# Tuning a minibinder against a helix-turn-helix regulator

The target is a helix-turn-helix transcriptional regulator from Alphaproteobacteria.

Target sequence: MLTPALSRAARALLDWSQEQLAEASHLGLSTVRDFERGRRVPSHNNLAGIERALRDAGIDFTPENGGGAGVRFRVRADGAQGEH

Starting binder sequence: SPPLPDEEIDRVVPRAVRIAKRFGYRDLTIFISEEGRLRLELPRDVAEVVRREFPDVEVIVAPPPPQ

Modelled complex:
């Protein structure tokens, strides 16, 4: 499940502001800010929108596979060529 | 004073990404625990730089390529 900390880490990987994430997610800035501050739990649709925006920008949400507790984020290549 | 997880992420992750890209790595794996604690999985050469700049951050060294 996307959490405030995971959202901030993903934005840092992309070098995005909260405003850029809000625009990509089609949400208001305050919705993203309040989510990442832990003040409000977003609706299911808003969470899905944020996650989709991050994934479309190149974030892969990777479940833990023996590396310890937590959720993984992966920085994609800049997209100049495929992964090989 | 105790650092908040958000401040640690905002301070460390952008720098670690830039260092990894300078070494030519296309992928970077970042673990964030349910508690918001940052763990970085980095190649040895990137990990050495990140550990020097951020000695308080937990770094897991990825397996190195063959020599």

Every structure and every change in binding described here is computed rather than measured.

## Step 1: L28W+T29Y

The binder's loop residue L28 shares a backbone hydrogen bond with target V75, and T29, in its first strand, rests against target R72. Is L28W+T29Y a good idea or a bad idea for binding?

Prediction: Neither, really. Modelled binding holds steady, and the starting design remains the current lead.

W28 lies against target L13 but gives up the backbone bond, while Y29 still meets target R72. The larger aromatic side chains may simply trade one interaction for another.

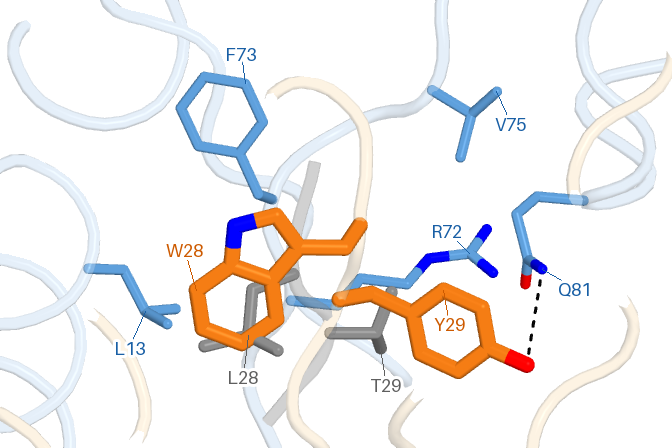
L28W+T29Y near target L13, R72 and V75, with the old binder laid onto the new pose, old side chains in gray, new ones in orange and target residues in blue. Dashes in these pictures mark polar contacts in a single prediction; some don't hold up in repeat predictions, and the text doesn't count them.

## Step 2: I32V+S33D

In the binder's first strand, I32 nestles against target A5, L6 and A9 and pairs its backbone with target V71, while S33 grazes target A69 and G70. Does I32V+S33D bind more tightly than the current lead?

Prediction: No, about as tightly, so neither swap is kept.

V32 retains target A5, and its backbone bond moves to target A69. D33 brushes target G67 and G68, and binder P14 leaves target A12. Valine is smaller than isoleucine but still hydrophobic and suited to strands, which may be enough here.

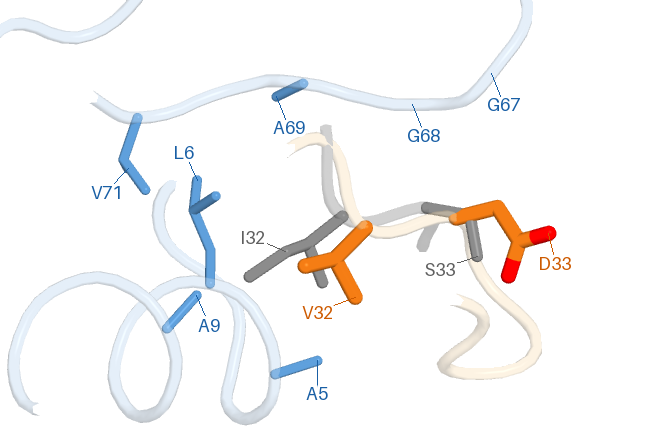
I32V+S33D beside target A5, L6, A9, A69 and V71.

## Step 3: L28A

Binder L28 holds target V75 through its backbone, and alanine cuts its side chain down to a methyl group. Does L28A help or harm binding?

Prediction: Neither, really. Computed binding is much the same, and leucine stays.

A28 makes only glancing contact with target L13, V71, R72 and F73. Neither the leucine side chain nor that backbone bond appears essential in this design.

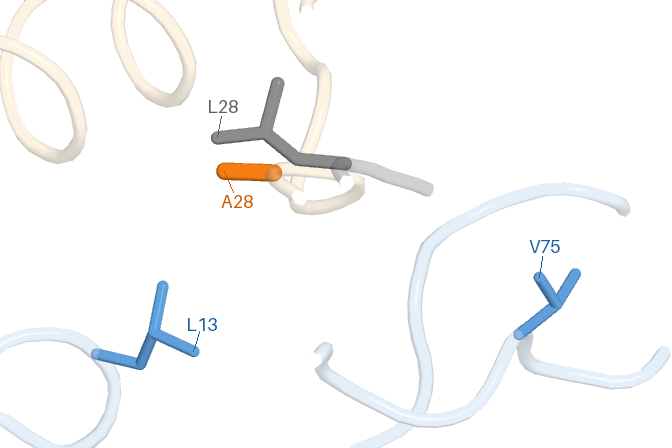
L28A with target L13 and V75.

## Step 4: I9V+L28F

I9, in the binder's first helix, touches target A5, R8 and A9, while binder L28 has its backbone link to target V75. Is I9V+L28F a good move or a bad one?

Prediction: Neither. Expected affinity stays level, and the current lead is unchanged.

V9 keeps target R8 and A9 but loses A5, and F28 lays its ring against target L13 and V75. A small loss on the helix could offset a gain in the loop, or both swaps could matter little.

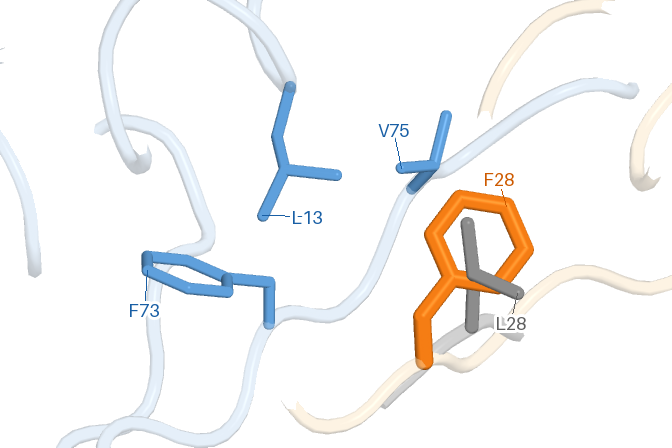
L28F among target L13, F73 and V75.

## Step 5: L28W+F31Q

F31, in the binder's first strand, leans on target G67 and R72, a little way from the bond between binder L28 and target V75. Does L28W+F31Q grip the target more tightly than the current lead?

Prediction: No, roughly as tightly, and the pair is set aside.

W28 again finds target L13, while polar Q31 only skims target G67 through G70. Binder R26 now meets target Q81, and binder D27 forms a salt bridge with target R72. These additions may make up for the missing ring at position 31.

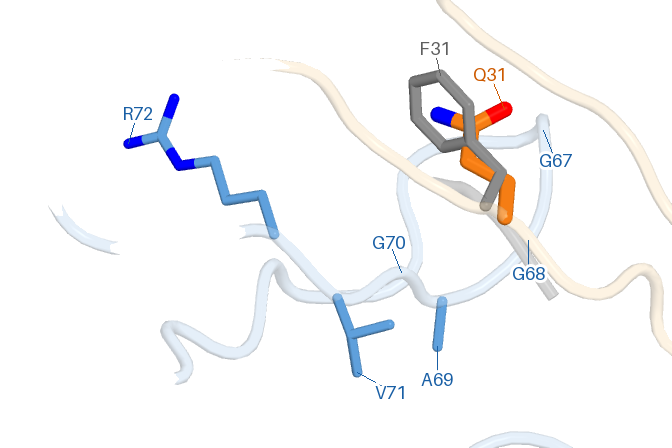
F31Q along the target stretch from G67 to R72.

## Step 6: D6W+G36L

D6, in the binder's first helix, lies against target R8 and forms a salt bridge with it. Binder G36, in the second strand, is just within reach of target A5. Does D6W+G36L help or harm?

Prediction: It harms modelled binding, so the current lead stands.

The variant has no reliable placement on the target, leaving its contacts unknown. Tryptophan cannot replace aspartate's attraction to arginine, and leucine may crowd a spot suited to glycine. Either swap, or both, could be responsible.

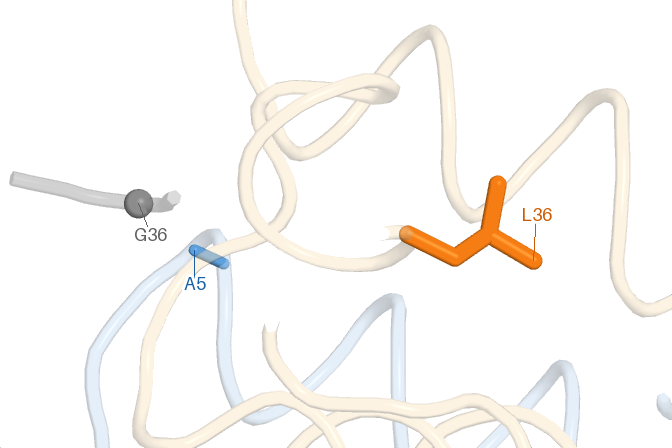
G36L near target A5, with the variant laid onto the earlier design's pose.

## Step 7: L28F+I32V

Binder L28 and I32 make backbone bonds to target V75 and V71 respectively, and I32 also covers target A5, L6 and A9. Is L28F+I32V a good or a bad idea?

Prediction: Neither, really. Computed binding hardly moves, and neither swap carries forward.

F28 touches target L13 and bonds to the backbone of target F73. V32 touches target L6 and bonds to the backbone of target A69. Both bonds have slid two residues along the target, suggesting that the strands can pair in more than one alignment.

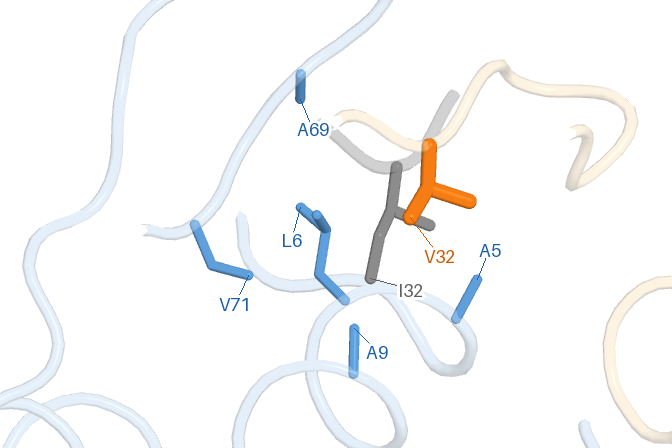
I32V with target A5, L6, A9, A69 and V71.

## Step 8: L28F+F31Y

Binder F31 sits against target G67 and R72, and binder L28 is linked to the backbone of target V75. Does L28F+F31Y bind more tightly than the current lead?

Prediction: No, about equally, so the starting design still leads.

F28 again meets target L13 and bonds to the backbone of target F73. Y31 settles over target G70, and binder R39 now contacts target G67 and hydrogen bonds to its backbone. These new contacts bring no clear predicted gain, perhaps because others are given up.

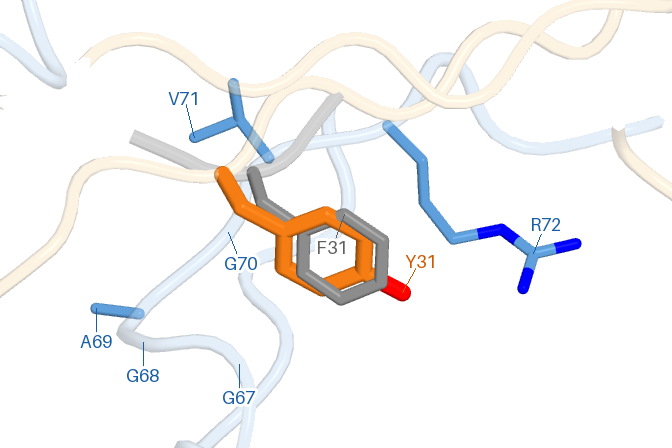
F31Y beside target G67, G70 and R72.

## Step 9: F31Y+V61P

Binder F31 contacts target G67 and R72, whereas V61, in the binder's third strand, has no lasting contact with the target. Does F31Y+V61P help or harm binding?

Prediction: It helps. Modelled binding improves, and this variant becomes the current lead.

Y31 lies on target G70, where the lack of a side chain leaves room for a flat ring, and P61 stays off the interface. Tyrosine made the same contact in step 8 without a gain, so that contact alone does not explain the result. Proline may stiffen the binder, but neither swap is tested alone.

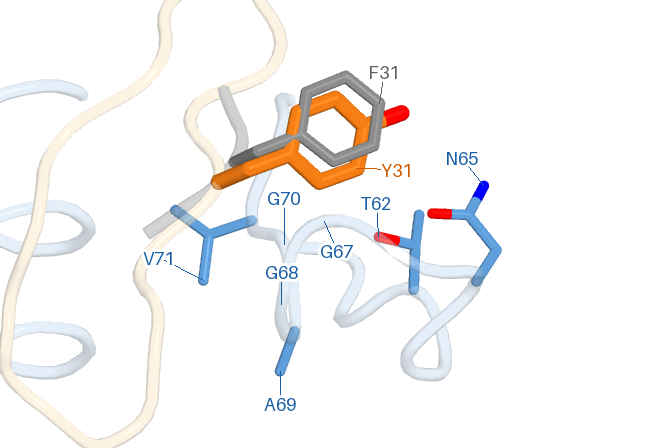
F31Y with target T62, N65 and G67 through V71.

## Step 10: P65A

P65 sits in the binder's tail loop, with no regular partner on the target. Is P65A a good idea or a bad one?

Prediction: Neither. Expected binding holds steady, and proline is retained.

A65 finds no partner either, although binder R26 picks up target Q81. The rigidity of proline seems to matter little at this spot.

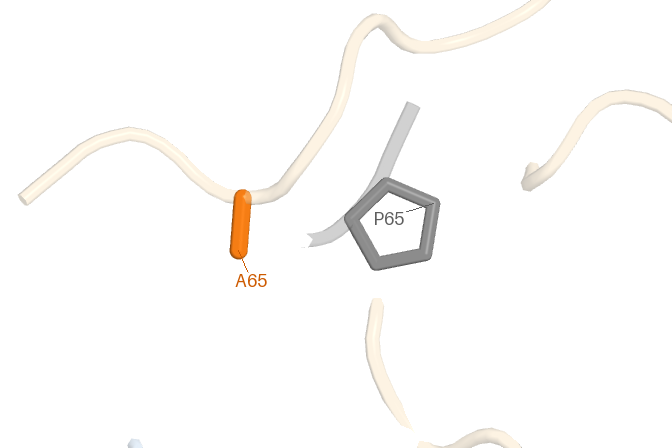
P65A, with the old binder laid onto the new pose and no target residue close enough to draw.

## Step 11: D27Q+I30E

In the current lead, the binder's strand residue I30 fits against target A9, L13 and V71 and pairs its backbone with V71. Binder D27, in the preceding loop, has no steady contact. Does D27Q+I30E bind more tightly?

Prediction: No, far less tightly, and both swaps are discarded.

No dependable bound arrangement emerges. The likeliest cause is glutamate, since burying a charge against a hydrophobic patch strips away its water without offering a partner. A contribution from D27Q cannot be excluded.

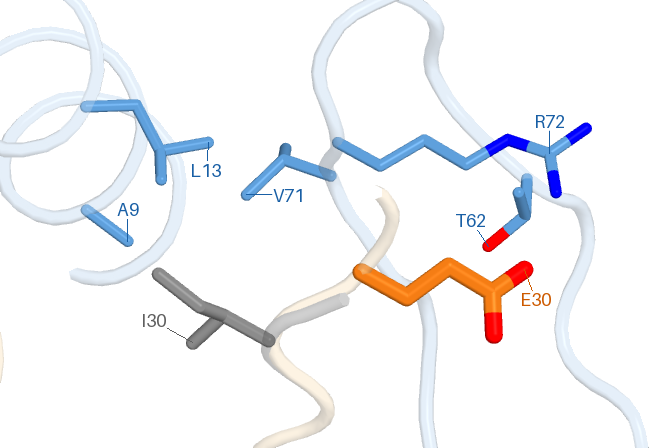
I30E near target A9, L13 and V71, with the variant laid onto the earlier design's pose.

## Step 12: D10Y+I30Y

D10, in the binder's first helix, lightly brushes target R8, while binder I30 occupies the patch formed by target A9, L13 and V71. Does D10Y+I30Y help or harm?

Prediction: It harms computed binding severely, and the current lead stays.

This variant cannot be placed with confidence either. Tyrosine may be too bulky, or its hydroxyl too polar, for the space isoleucine fills. Removing a negative charge near target R8 may also cost something.

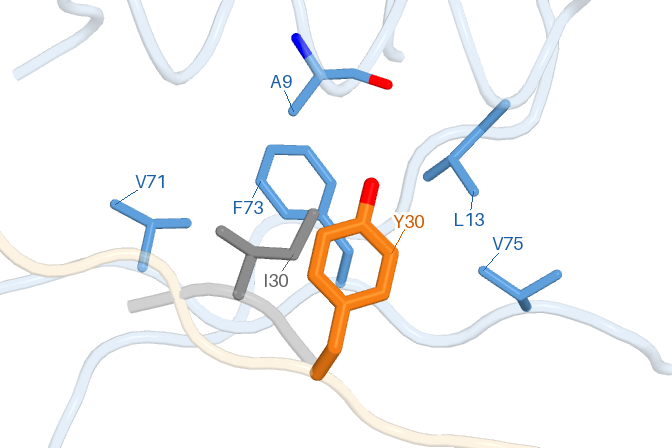
I30Y among target A9, L13, V71 and F73.

## Step 13: I32N

Binder I32 now rests on target A5 and L6, with a backbone bond to target A69. Is I32N a good or a bad idea for binding?

Prediction: A bad idea; modelled binding drops, and isoleucine is kept.

The binder shifts on the target, and N32 merely grazes target G67 and A69. Asparagine is similar in size to isoleucine but polar, and less at home in a strand. Given that valine was tolerated, this single swap suggests a need for a hydrophobic, strand-friendly side chain.

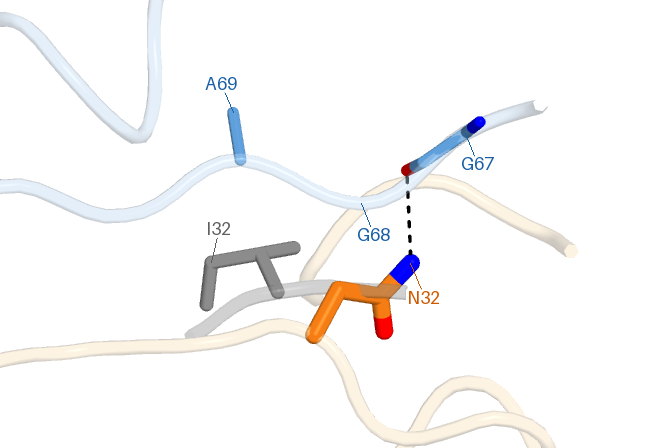
I32N near target G67, G68 and A69, with the old binder laid onto the new pose.

## Step 14: L42I

L42, in the binder's second strand, makes no sustained contact with the target. Does L42I bind more tightly than the current lead?

Prediction: No, just about as tightly, so leucine remains.

I42 also stays clear of the target. Exchanging similar hydrophobic side chains here probably leaves the binding surface undisturbed.

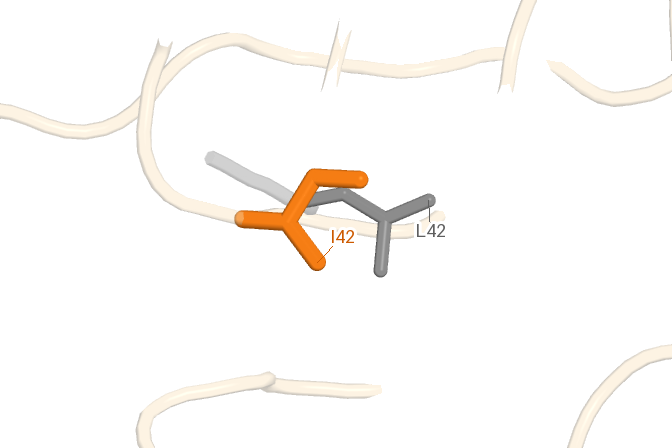
L42I, with no target residue near enough to show.

## Step 15: D27N

The binder's loop residue D27 has no consistent target partner, and asparagine keeps its shape while removing its charge. Does D27N help or harm?

Prediction: It helps. Expected affinity rises, and D27N joins the current lead.

N27 has no steady contact either, so direct contacts do not explain the gain. Losing the charge, or changing the loop's preferred shape, might ease the fit.

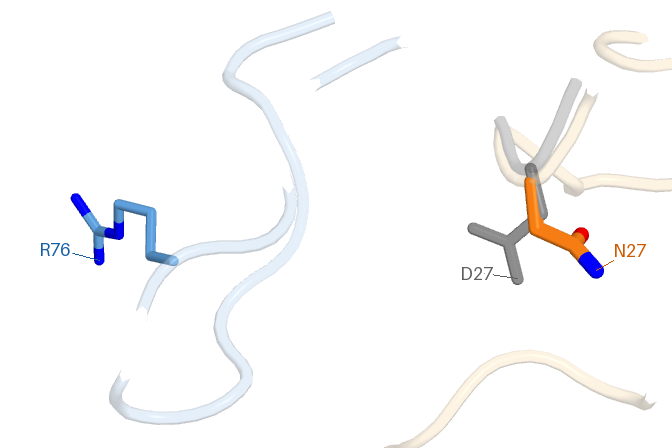
D27N with target R76.

## Step 16: P14A+E34R

P14, inside the binder's first helix, touches target A12. The binder's loop residue E34 sits near target E64, another negative charge. Is P14A+E34R a good idea or a bad one?

Prediction: A very good idea. Computed affinity rises sharply, and both swaps enter the current lead.

A14 has no lasting target contact, and R34 only skims target M1, T3 and E64. Binder D10, V13 and R26 gain contacts with target R8, A9 and E83 respectively, while binder I9 leaves target A5, R8 and A9. Arginine plausibly relieves charge repulsion, and alanine may let the helix form more regularly than proline does. Their contributions cannot be separated.

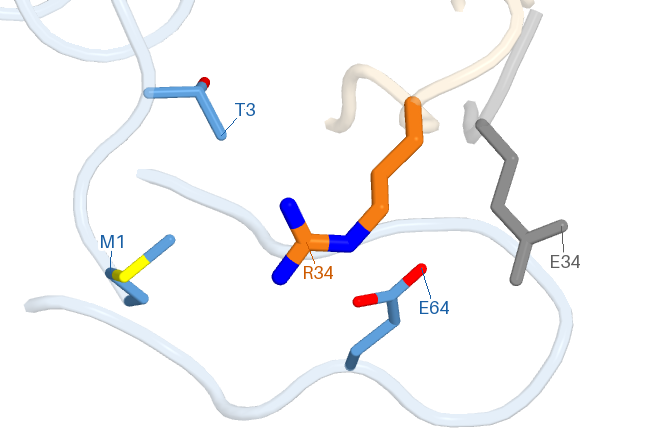
E34R near target M1, T3 and E64.

## Step 17: I32E+P66K

Binder I32 covers target A5 and L6 and bonds to the backbone of target A69. In the binder's tail, P66 leans on target G79. Does I32E+P66K bind more tightly than the current lead?

Prediction: No, much less tightly, and the pair is dropped.

E32 keeps the backbone bond and target L6, and touches and hydrogen bonds to target T3. Binder I9 regains target A5 and R8, and binder D10 forms a salt bridge with target R11. However, binder D6 loses its salt bridge to target R8, and binder L28 and I30 lose their snug fit against target L13 and V71. As with asparagine, a polar group at position 32 probably unsettles the interface, though P66K may contribute.

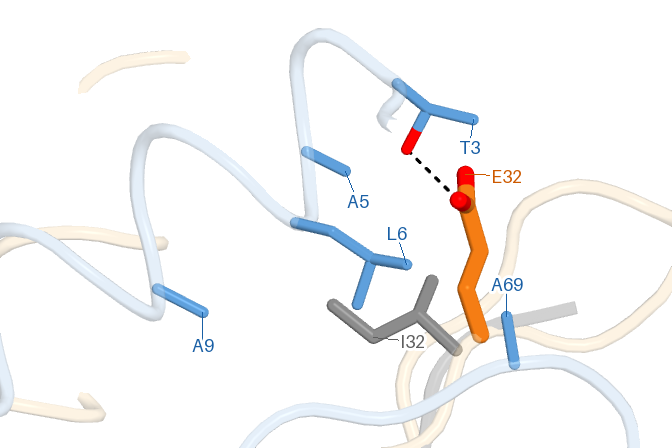
I32E beside target T3, A5, L6 and A69.

## Step 18: G24Y

G24 lies in the loop after the binder's first helix, without a steady target contact. Does G24Y help or harm binding?

Prediction: Neither, really. Modelled binding is about the same, and glycine stays.

Y24 does not engage the target, so the loop apparently has room for a ring but no use for it.

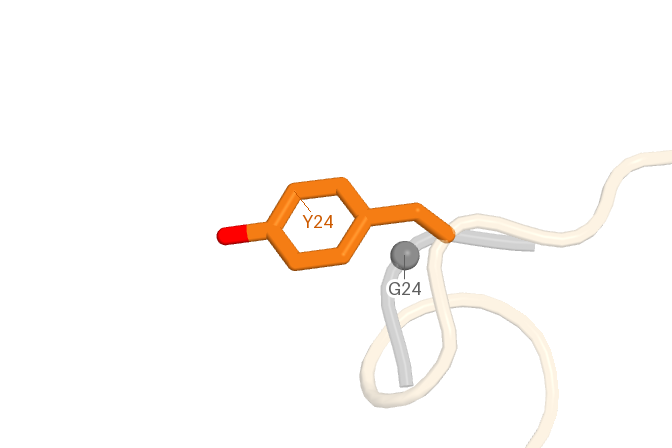
G24Y, with no target residue within drawing distance.

## Step 19: S33D+P66E

The binder's strand residue S33 brushes target G67 and G68, and its tail residue P66 meets target G79. Is S33D+P66E a good or a bad idea?

Prediction: Neither. Expected binding holds level, and the current lead is unchanged.

D33 keeps the same light contacts, while E66 lets go of the target. The tail contact looks dispensable, which points further toward I32E as the main problem in step 17.

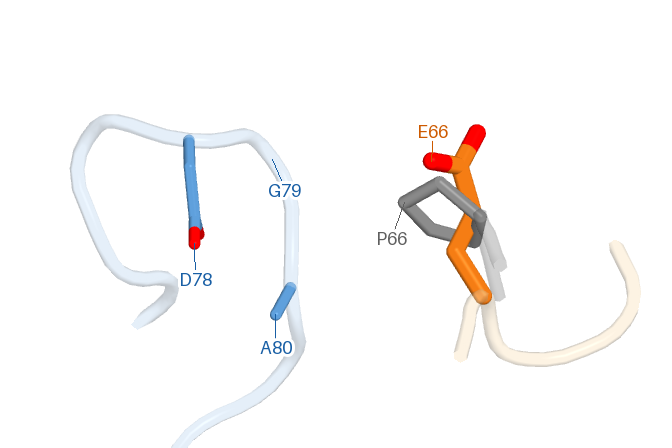
P66E near target D78, G79 and A80.

## What this target wants from a binder

The best design is the one from step 16. It carries P14A+D27N+F31Y+E34R+V61P and is predicted to bind far better than the start, with a confidently modelled interface.

Final binder sequence: SPPLPDEEIDRVVARAVRIAKRFGYRNLTIYISREGRLRLELPRDVAEVVRREFPDVEVIPAPPPPQ

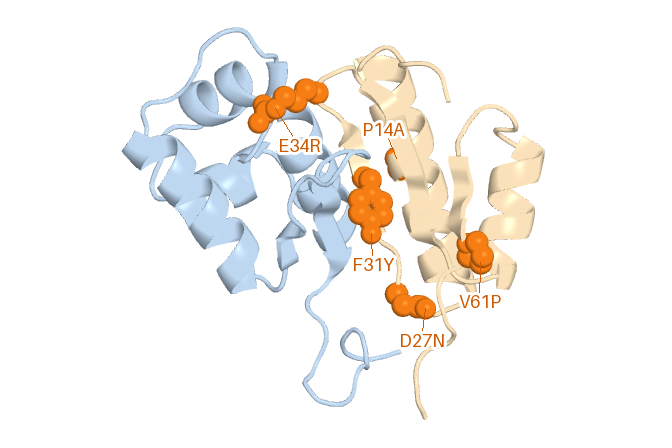
The whole final complex, with the target in pale blue, the binder in pale orange and side chains that differ from the start as orange spheres.

The predictions favor a binder strand that pairs its backbone with target A69 and V71 and presents branched hydrophobic side chains. Binder I30 covers target A9, L13 and V71, and binder I32 covers target A5 and L6. Between them, Y31 lies over target G70, although that position tolerates other residues, as does binder position 28.

Along the binder's helix, the favored design offers acidic D6 and D10 to target R8, small hydrophobic V13 and V17 to target A9, A12 and L13, and basic K21 to target D15. The predictions also prefer asparagine to aspartate at binder position 27, which in the final model touches and hydrogen bonds to target Q81. Binder A14 with R34, and Y31 with P61, are supported only as pairs.

The predictions argue against polar or charged residues at binder position 32. With less certainty, because the swaps came in pairs, they also discourage a charge or a bulky ring at binder position 30, giving up the acids facing target R8, adding bulk at binder G36, and placing a negative charge beside target E64.